Researcher: The surface this nanobody covers spans short helices, a strand and neighbouring loops of 3-hydroxyacyl-[acyl-carrier-protein] dehydratase from Flavobacteriaceae. Numbering is sequential along each chain, with no antibody scheme.

Target: MLTDFYQTERYQLHEGVLNATVKLNPQHDIFKGHFPNNPVMPGVCMLQIFKELSEQGLNKKLFIKECSNVKFMALINPETHSVLDIVIGISETEEGFKIKASATFDTITALKVSALLREQL

Starting nanobody: QWQLVESGGGLVQAGGSLRLSCTASGFTFRLSYFGWYRQTAGNEREWVAFILPEGVTIYADSVKGRFTISRDNAKNTVYLQMNSLKPEDTAVYYCAAISLRDLGKGHWGQGTPVTVSS

Folding the sequences together gives this model.
Amino acid sequence: MLTDFYQTERYQLHEGVLNATVKLNPQHDIFKGHFPNNPVMPGVCMLQIFKELSEQGLNKKLFIKECSNVKFMALINPETHSVLDIVIGISETEEGFKIKASATFDTITALKVSALLREQL
Amino acid sequence: QWQLVESGGGLVQAGGSLRLSCTASGFTFRLSYFGWYRQTAGNEREWVAFILPEGVTIYADSVKGRFTISRDNAKNTVYLQMNSLKPEDTAVYYCAAISLRDLGKGHWGQGTPVTVSS
């Protein structure tokens, strides 16, 4: 769990499509280490955010079973672009919950991910 | 607190293989995200591969199919198996960790140089 890393400012799950707005904490210690004097959102932290938002919408504890189609299309500097719009398409399948997630700042899509999430028992 | 020590770099001919190791000492290896990054002279570090606590792996397009990241929780070690090496893979390779438990402690190793000759 990413404590104090982001805040959810808008959240809606409707017909398998999750729309959220999150605000990153640019003062978070992760950004001091990633990278000194050049803060960049780590890709693994974005994956964790997608998982946590999906857990909230599904009211389940989940783990990432598979991750595919990861495309980093723009760097996210939390000092200049701390507000992200997130869209997650969620489909329940026999293997678990397939998600297709994206994060956008302004009109720039920064990251797209396809993943398979499963419920932790 | 955290210490990451890379090893296994060296000189290799194009088409060859190397296995990098990153030994972590500390506390939360099993709960940490690990990654390999690389850096060429005069350029920013670029990510190469990540491995999640659950063992899920993610690769940059430039290395997909050639590199394999793995972890051995019993040895607190992360590996990068690099096959079919190309001269463009020449870089200093850094191991990095992000601990979910220690909230924002990002740690880097000292780096291990890899040179791929044509």

Modeller: The structures and binding effects, however plausible, are computed rather than measured. Each step modifies the best design so far, and only improvements are carried forward.

Researcher: Binder Glu54 in CDR2 rests against target Phe63, and Gly104 in CDR3 grazes target Asp29 and Ile30. What does Glu54→Tyr + Gly104→Leu do?

Modeller: The pair is disfavored by the calculation. No reliable binding pose emerges, and neither substitution can be blamed separately.

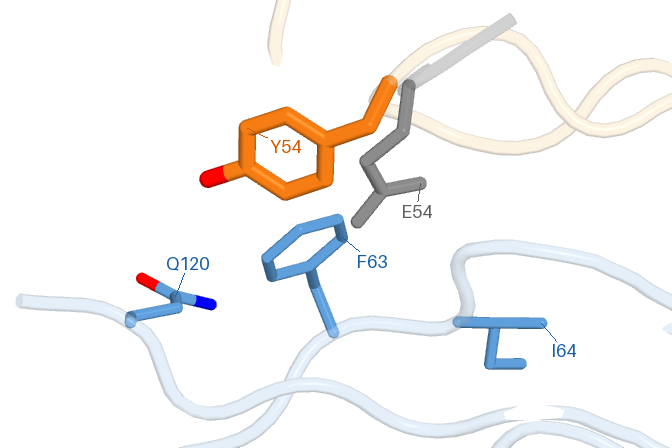
Glu54→Tyr near target Phe63, Ile64 and Gln120, with the old side chain gray, the new one orange and target residues blue. In every panel, a dashed line is a polar contact in that particular model; the text goes by what most predictions agree on, which may be fewer bonds.

Researcher: And Gly104→Asp alone, beside target Asp29 and Ile30?

Modeller: It underperforms in silico, leaving the pose uncertain. This spot may have little room for a side chain, and target Asp29 could repel another carboxylate.

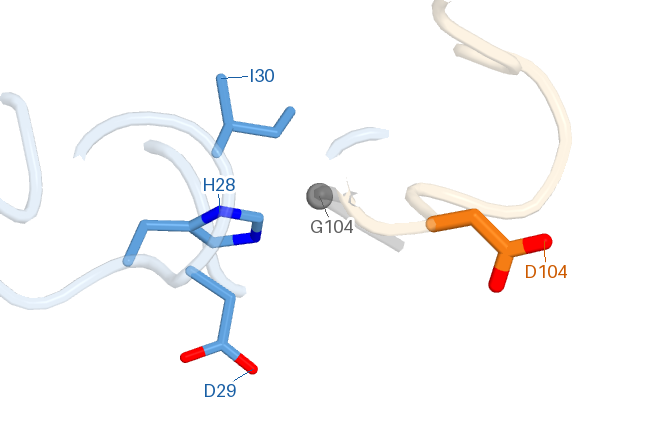
Gly104→Asp near target His28, Asp29 and Ile30.

Researcher: What about Glu54→Phe, next to target Phe63?

Modeller: It comes out far behind in the prediction, with no dependable placement. Two aromatic rings might seem natural partners, but this position may need a polar tip.

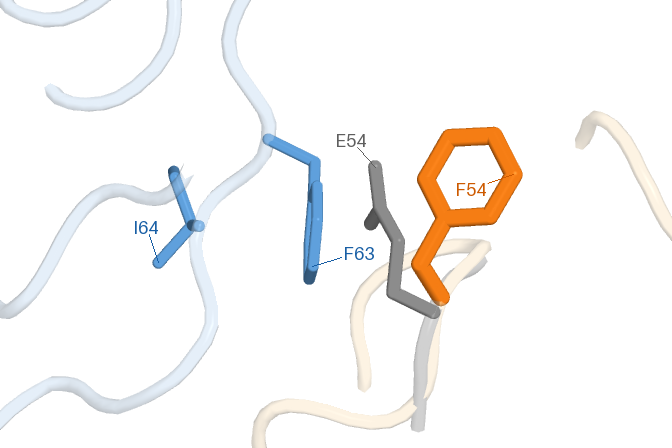
Glu54→Phe laid onto the earlier design's pose, with target Phe63 and Ile64.

Researcher: CDR3 Leu103 lies against target Thr3. How does Leu103→Ser fare?

Modeller: The prediction is essentially unchanged. Serine just brushes target His28, suggesting that the leucine contact contributes little here.

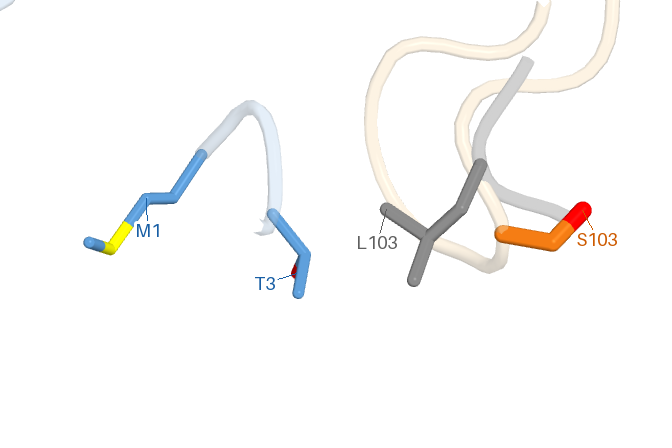
Leu103→Ser with target Met1 and Thr3.

Researcher: Back beside target Phe63, what follows from Glu54→Pro?

Modeller: The modelled interface deteriorates and the pose is unresolved. Proline removes a polar group and restricts the backbone, either of which could unsettle CDR2.

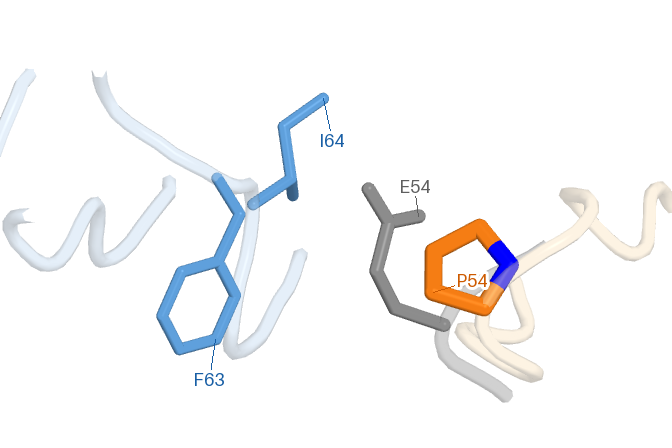
Glu54→Pro beside target Phe63 and Ile64.

Researcher: CDR2 Val56 meets the target strand at Lys65, Glu66 and Cys67. What happens with Val56→Ala?

Modeller: It comes out ahead in the prediction and becomes the best design so far. Alanine keeps the contact with target Glu66. A methyl group may fit against the strand more easily than branched valine.

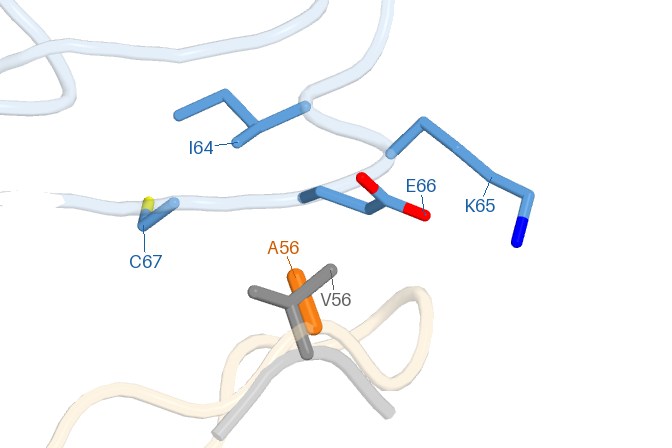
Val56→Ala against target Ile64, Lys65, Glu66 and Cys67.

Researcher: CDR2 Leu52 contacts target Ile64, while CDR3 Ile98 contacts target Pro42 and Val44. What of Leu52→Phe + Ile98→Tyr?

Modeller: Together they underperform in silico. Phenylalanine reaches target Leu47, Ile64 and Cys67, while tyrosine keeps Val44 but loses Pro42. Either ring might crowd this hydrophobic patch.

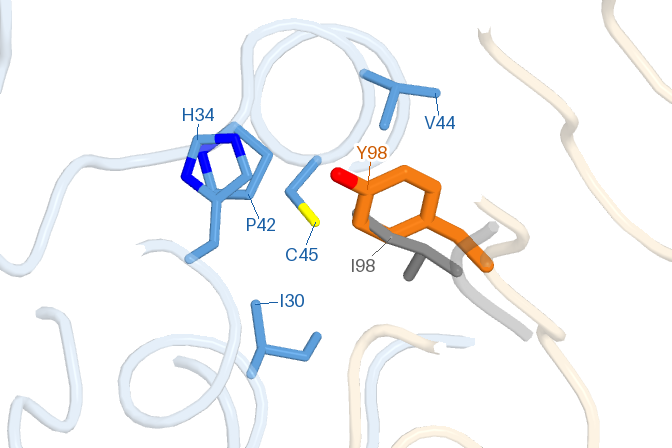
Ile98→Tyr among target Ile30, His34, Pro42, Val44 and Cys45.

Researcher: And Leu52→Val, at the same contact with target Ile64?

Modeller: The calculation disfavors it. Valine hardly reaches Ile64, although binder Phe50 and Trp108 gain packing against target Gly43 and Gly33, respectively. Leucine's extra length probably matters.

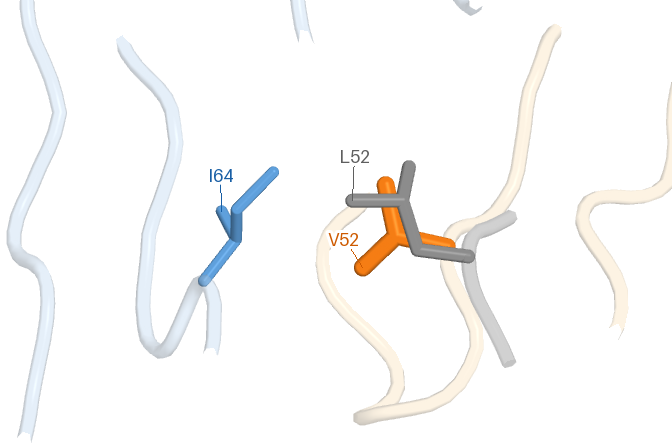
Leu52→Val beside target Ile64.

Researcher: CDR1 Tyr33 sits against target Val44 and hydrogen-bonds to target Gln48. What does Tyr33→Ile give?

Modeller: The modelled interface deteriorates sharply, with no trustworthy pose. Isoleucine's particular shape may fit poorly in this design, but there are no contacts to establish the cause.

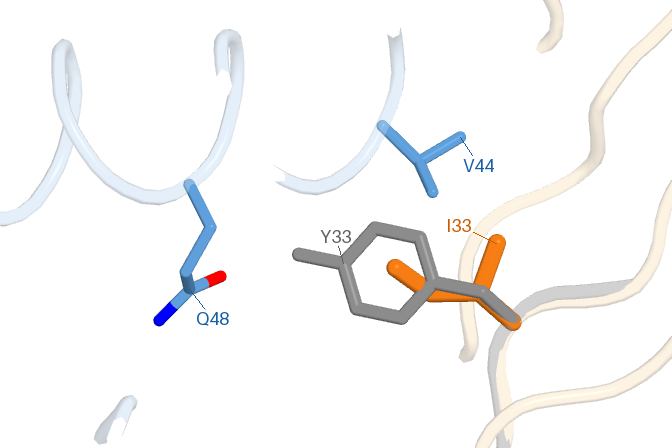
Tyr33→Ile laid onto the earlier design's pose, with target Val44 and Gln48.

Researcher: CDR3 Asp102 has no consistent partner on the target. How does Asp102→Arg compare?

Modeller: It is favored by the calculation and carried forward. Arginine lightly touches target Asp29 and Ile30, and binder Leu100 gains contact with target Met1. Swapping negative charge for positive near Asp29 plausibly helps, even without a defined salt bridge.

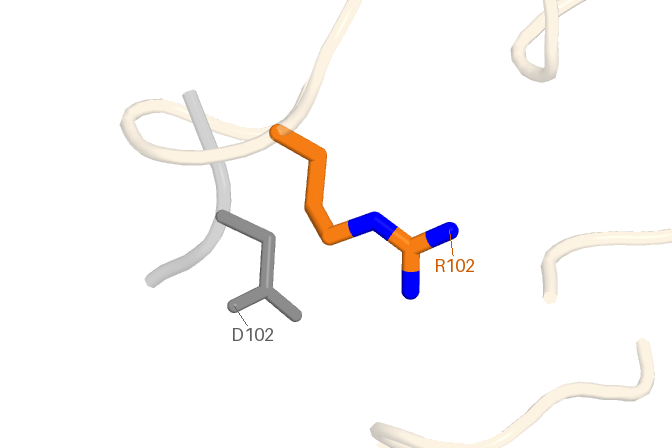
Asp102→Arg, with no target residue close enough to be drawn.

Researcher: Binder Ala56 now skims target Ile64, Lys65 and Glu66. What about Ala56→Ser?

Modeller: It underperforms badly in silico. Serine hydrogen-bonds to the backbone of target Lys65 and contacts Glu66; binder Phe50 gains target Gly43, while binder Leu100 loses target Met1. The new bond may not repay the cost of stripping water from a hydroxyl in a tight space.

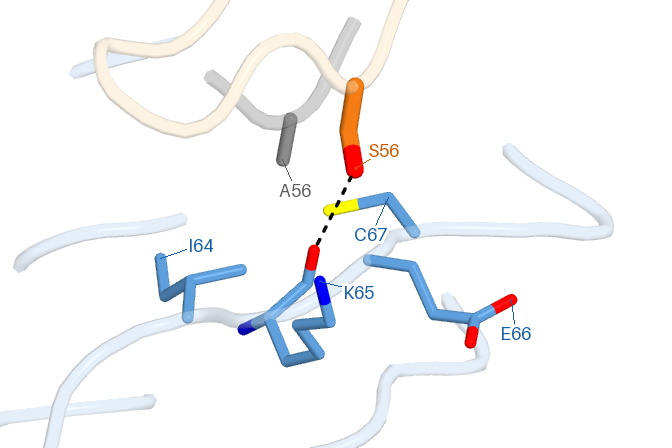
Ala56→Ser against target Ile64, Lys65, Glu66 and Cys67.

Researcher: CDR3 Leu100 nestles among target Met1, Leu2 and Gln48. Where does Leu100→Val land?

Modeller: Behind in the prediction. Valine retains only target Met1, so it seems too short to span this patch.

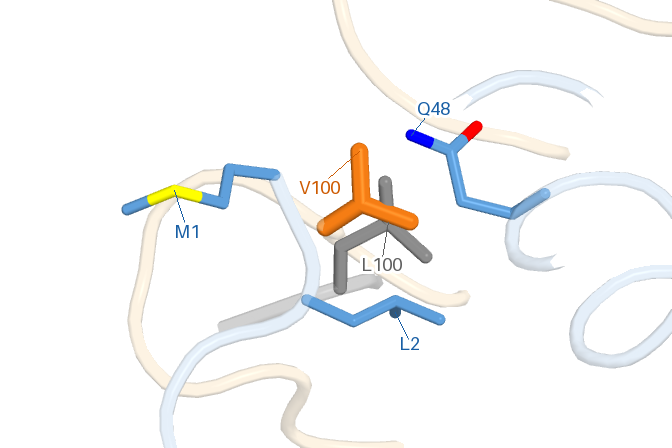
Leu100→Val with target Met1, Leu2 and Gln48.

Researcher: CDR3 Ser99 grazes target Ile30. What is the effect of Ser99→Asp?

Modeller: The calculation finds little difference, so serine stays. Aspartate makes the same glancing contact, and binder Leu100 loses target Met1. Position 99 appears peripheral.

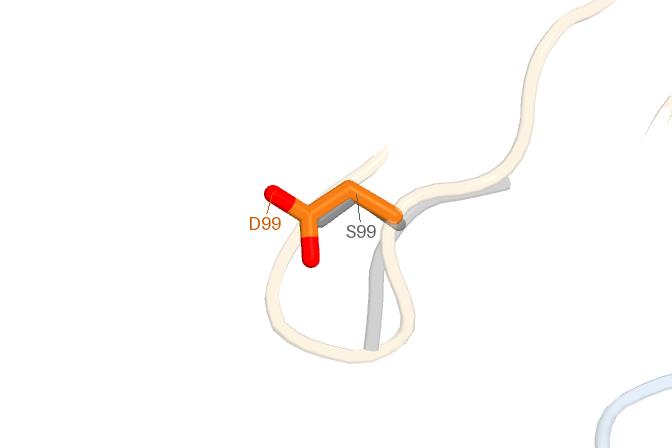
Ser99→Asp, with no target residue near enough to be shown.

Researcher: Binder Glu54 still meets target Phe63, and binder Leu103 now brushes target Asp29. What does Glu54→Thr + Leu103→Tyr do?

Modeller: This step is strongly disfavored by the calculation, and the binder cannot be placed reliably. Threonine may lack reach or tyrosine may be too bulky; their effects cannot be separated.

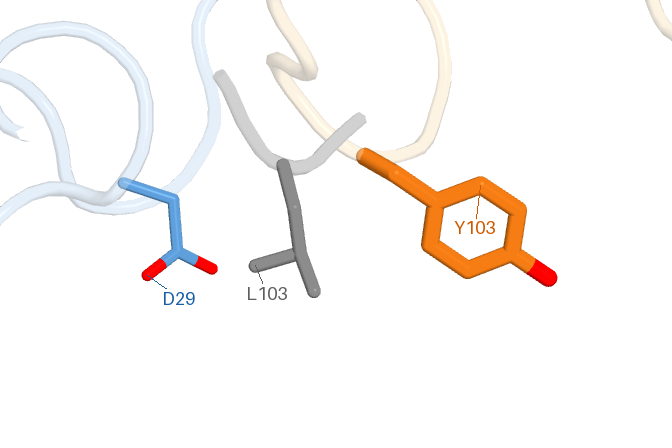
Leu103→Tyr laid onto the earlier design's pose, with target Asp29.

Researcher: How about Glu54→Tyr + Ser99→Asn, where the glutamate contacts target Phe63 and the serine skims target Ile30?

Modeller: The modelled interface improves, making this the best design so far. Tyrosine lies against target Phe63 and hydrogen-bonds to target Gln120, while asparagine has no steady partner. Binder Leu103 gains target Phe5 and His28, and binder Gly104 forms a backbone-to-backbone hydrogen bond with target Ile30. Binder Ile98 and Leu100 lose target Val44 and Met1, respectively.

A ring with a polar tip may suit position 54, and CDR3 seems to resettle. Still, the same tyrosine comes out behind when paired with Gly104→Leu in the starting design, so neither substitution earns the credit alone.

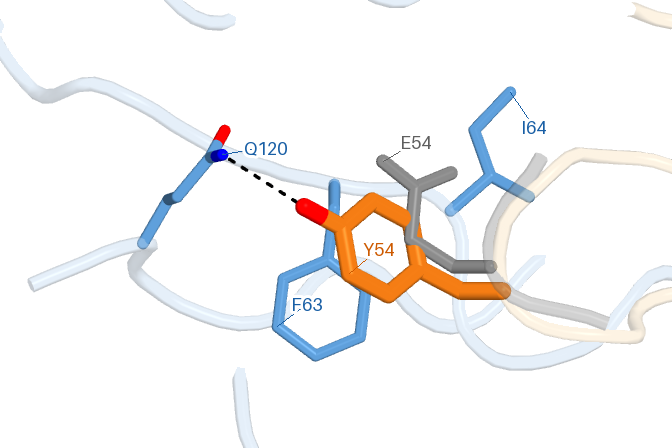
Glu54→Tyr with target Phe63, Ile64 and Gln120.

Researcher: In CDR1, Leu31 has no stable target contact, and Tyr33 still engages target Val44 and Gln48. What comes of Leu31→Asn + Tyr33→Phe?

Modeller: They come out about level in the prediction. Asparagine remains unengaged, and phenylalanine keeps target Val44 without the Gln48 bond. Binder Trp108 gains a hydrogen bond to the backbone of target Gly33. The tyrosine hydroxyl looks dispensable here.

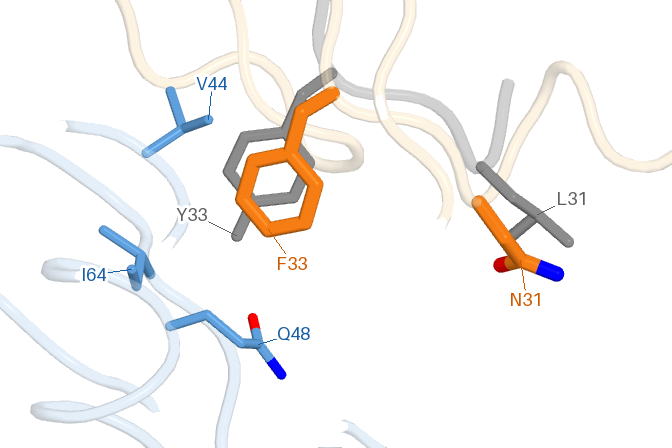
Leu31→Asn + Tyr33→Phe with target Val44, Gln48 and Ile64.

Researcher: CDR3 Lys105 loosely borders target Asp29, Ile30, Lys32, Gly33 and His34. And Lys105→Trp?

Modeller: It performs much the same in silico. Tryptophan presses against target Ile30, Gly33, His34 and Pro42, and binder Trp108 bonds to the Gly33 backbone. Losses may offset this: binder Arg45 leaves target Phe35, binder Leu103 leaves target Phe5, and binder Gly104 loses its backbone bond.

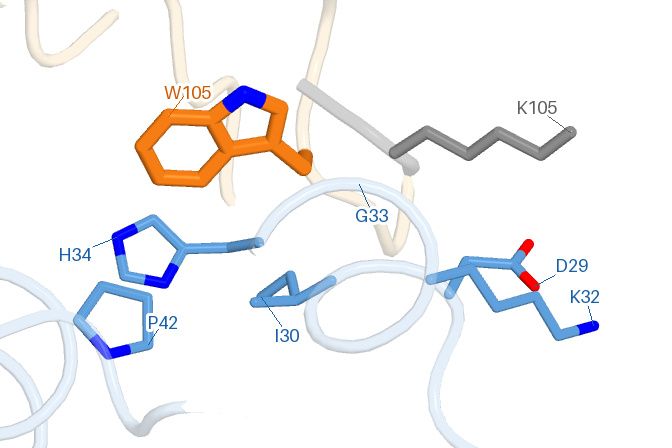
Lys105→Trp among target Asp29, Ile30, Lys32, Gly33, His34 and Pro42.

Researcher: What does Tyr33→Thr do at the contact with target Val44 and Gln48?

Modeller: The calculation has no clear preference. Threonine keeps target Val44, which binder Ile98 also regains. The Gln48 bond goes, as do binder Gly104's backbone bond and binder Leu103's contacts with target Phe5 and His28. A ring seems unnecessary in this design, though the contacts do not explain why isoleucine fares so differently in the earlier one.

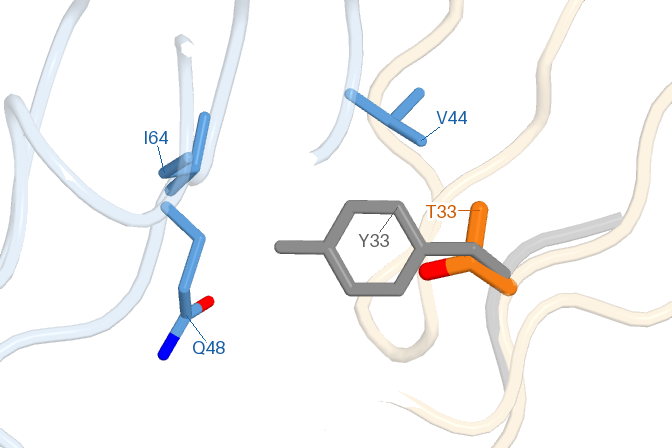
Tyr33→Thr with target Val44, Gln48 and Ile64.

Researcher: Binder Leu103 now sits among target Leu2, Phe5, His28 and Cys45. How does Leu103→Phe turn out?

Modeller: Roughly even in the prediction, so leucine stays. Phenylalanine only grazes target His28 and Asp29. Perhaps in compensation, binder Ile98 gains target Pro42 and binder Trp108 bonds to the backbone of target Gly33.

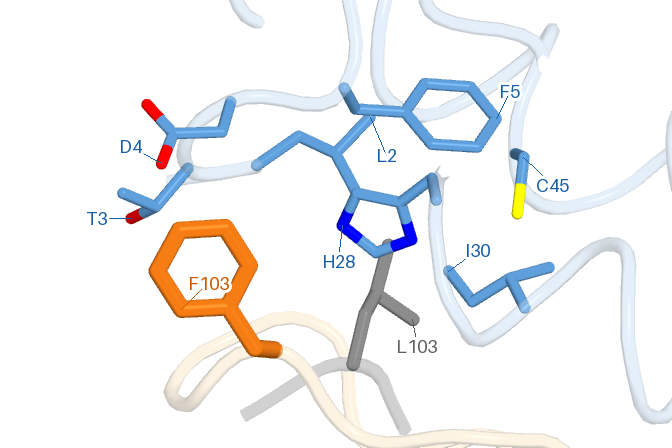
Leu103→Phe with target residues including Leu2, Phe5, His28 and Cys45.

Researcher: Which design is best overall?

Modeller: The one carrying Glu54→Tyr + Val56→Ala + Ser99→Asn + Asp102→Arg. It far outperforms the start in silico, and its interface is confidently predicted.

Final nanobody: QWQLVESGGGLVQAGGSLRLSCTASGFTFRLSYFGWYRQTAGNEREWVAFILPYGATIYADSVKGRFTISRDNAKNTVYLQMNSLKPEDTAVYYCAAINLRRLGKGHWGQGTPVTVSS

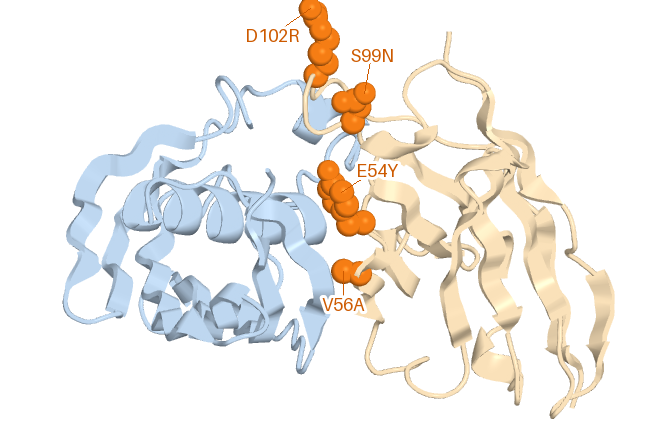
The whole final complex, with the target pale blue, the binder pale orange and side chains that differ from the start as orange spheres.

Researcher: What does this target want from a binder?

Modeller: The predictions favor a broad hydrophobic and aromatic face. Binder Tyr33 and Phe50 cover target Val44, and binder Ile58 meets target Leu47, Cys67 and Val70. Framework Tyr37, Arg45 and Trp108 gather around target Phe35, with Tyr37 bonding to target His34, while framework Trp47 covers target Phe72. Of these binder positions, only 33 is varied, and it tolerates phenylalanine or threonine in the final background.

Elsewhere on the binder, they favor leucine's reach at 52 and 100, a small nonpolar alanine at 56, arginine at 102 near target Asp29, and glycine at 104. Tyrosine at 54, accompanied by asparagine at 99, supplies both packing and a hydrogen bond.

They disfavor shortening either of those leucines to valine, as well as serine at 56, aspartate at 104 and, at least in the earlier designs, isoleucine at 33 and phenylalanine or proline at 54. An added contact or hydrogen bond does not by itself mean better predicted binding.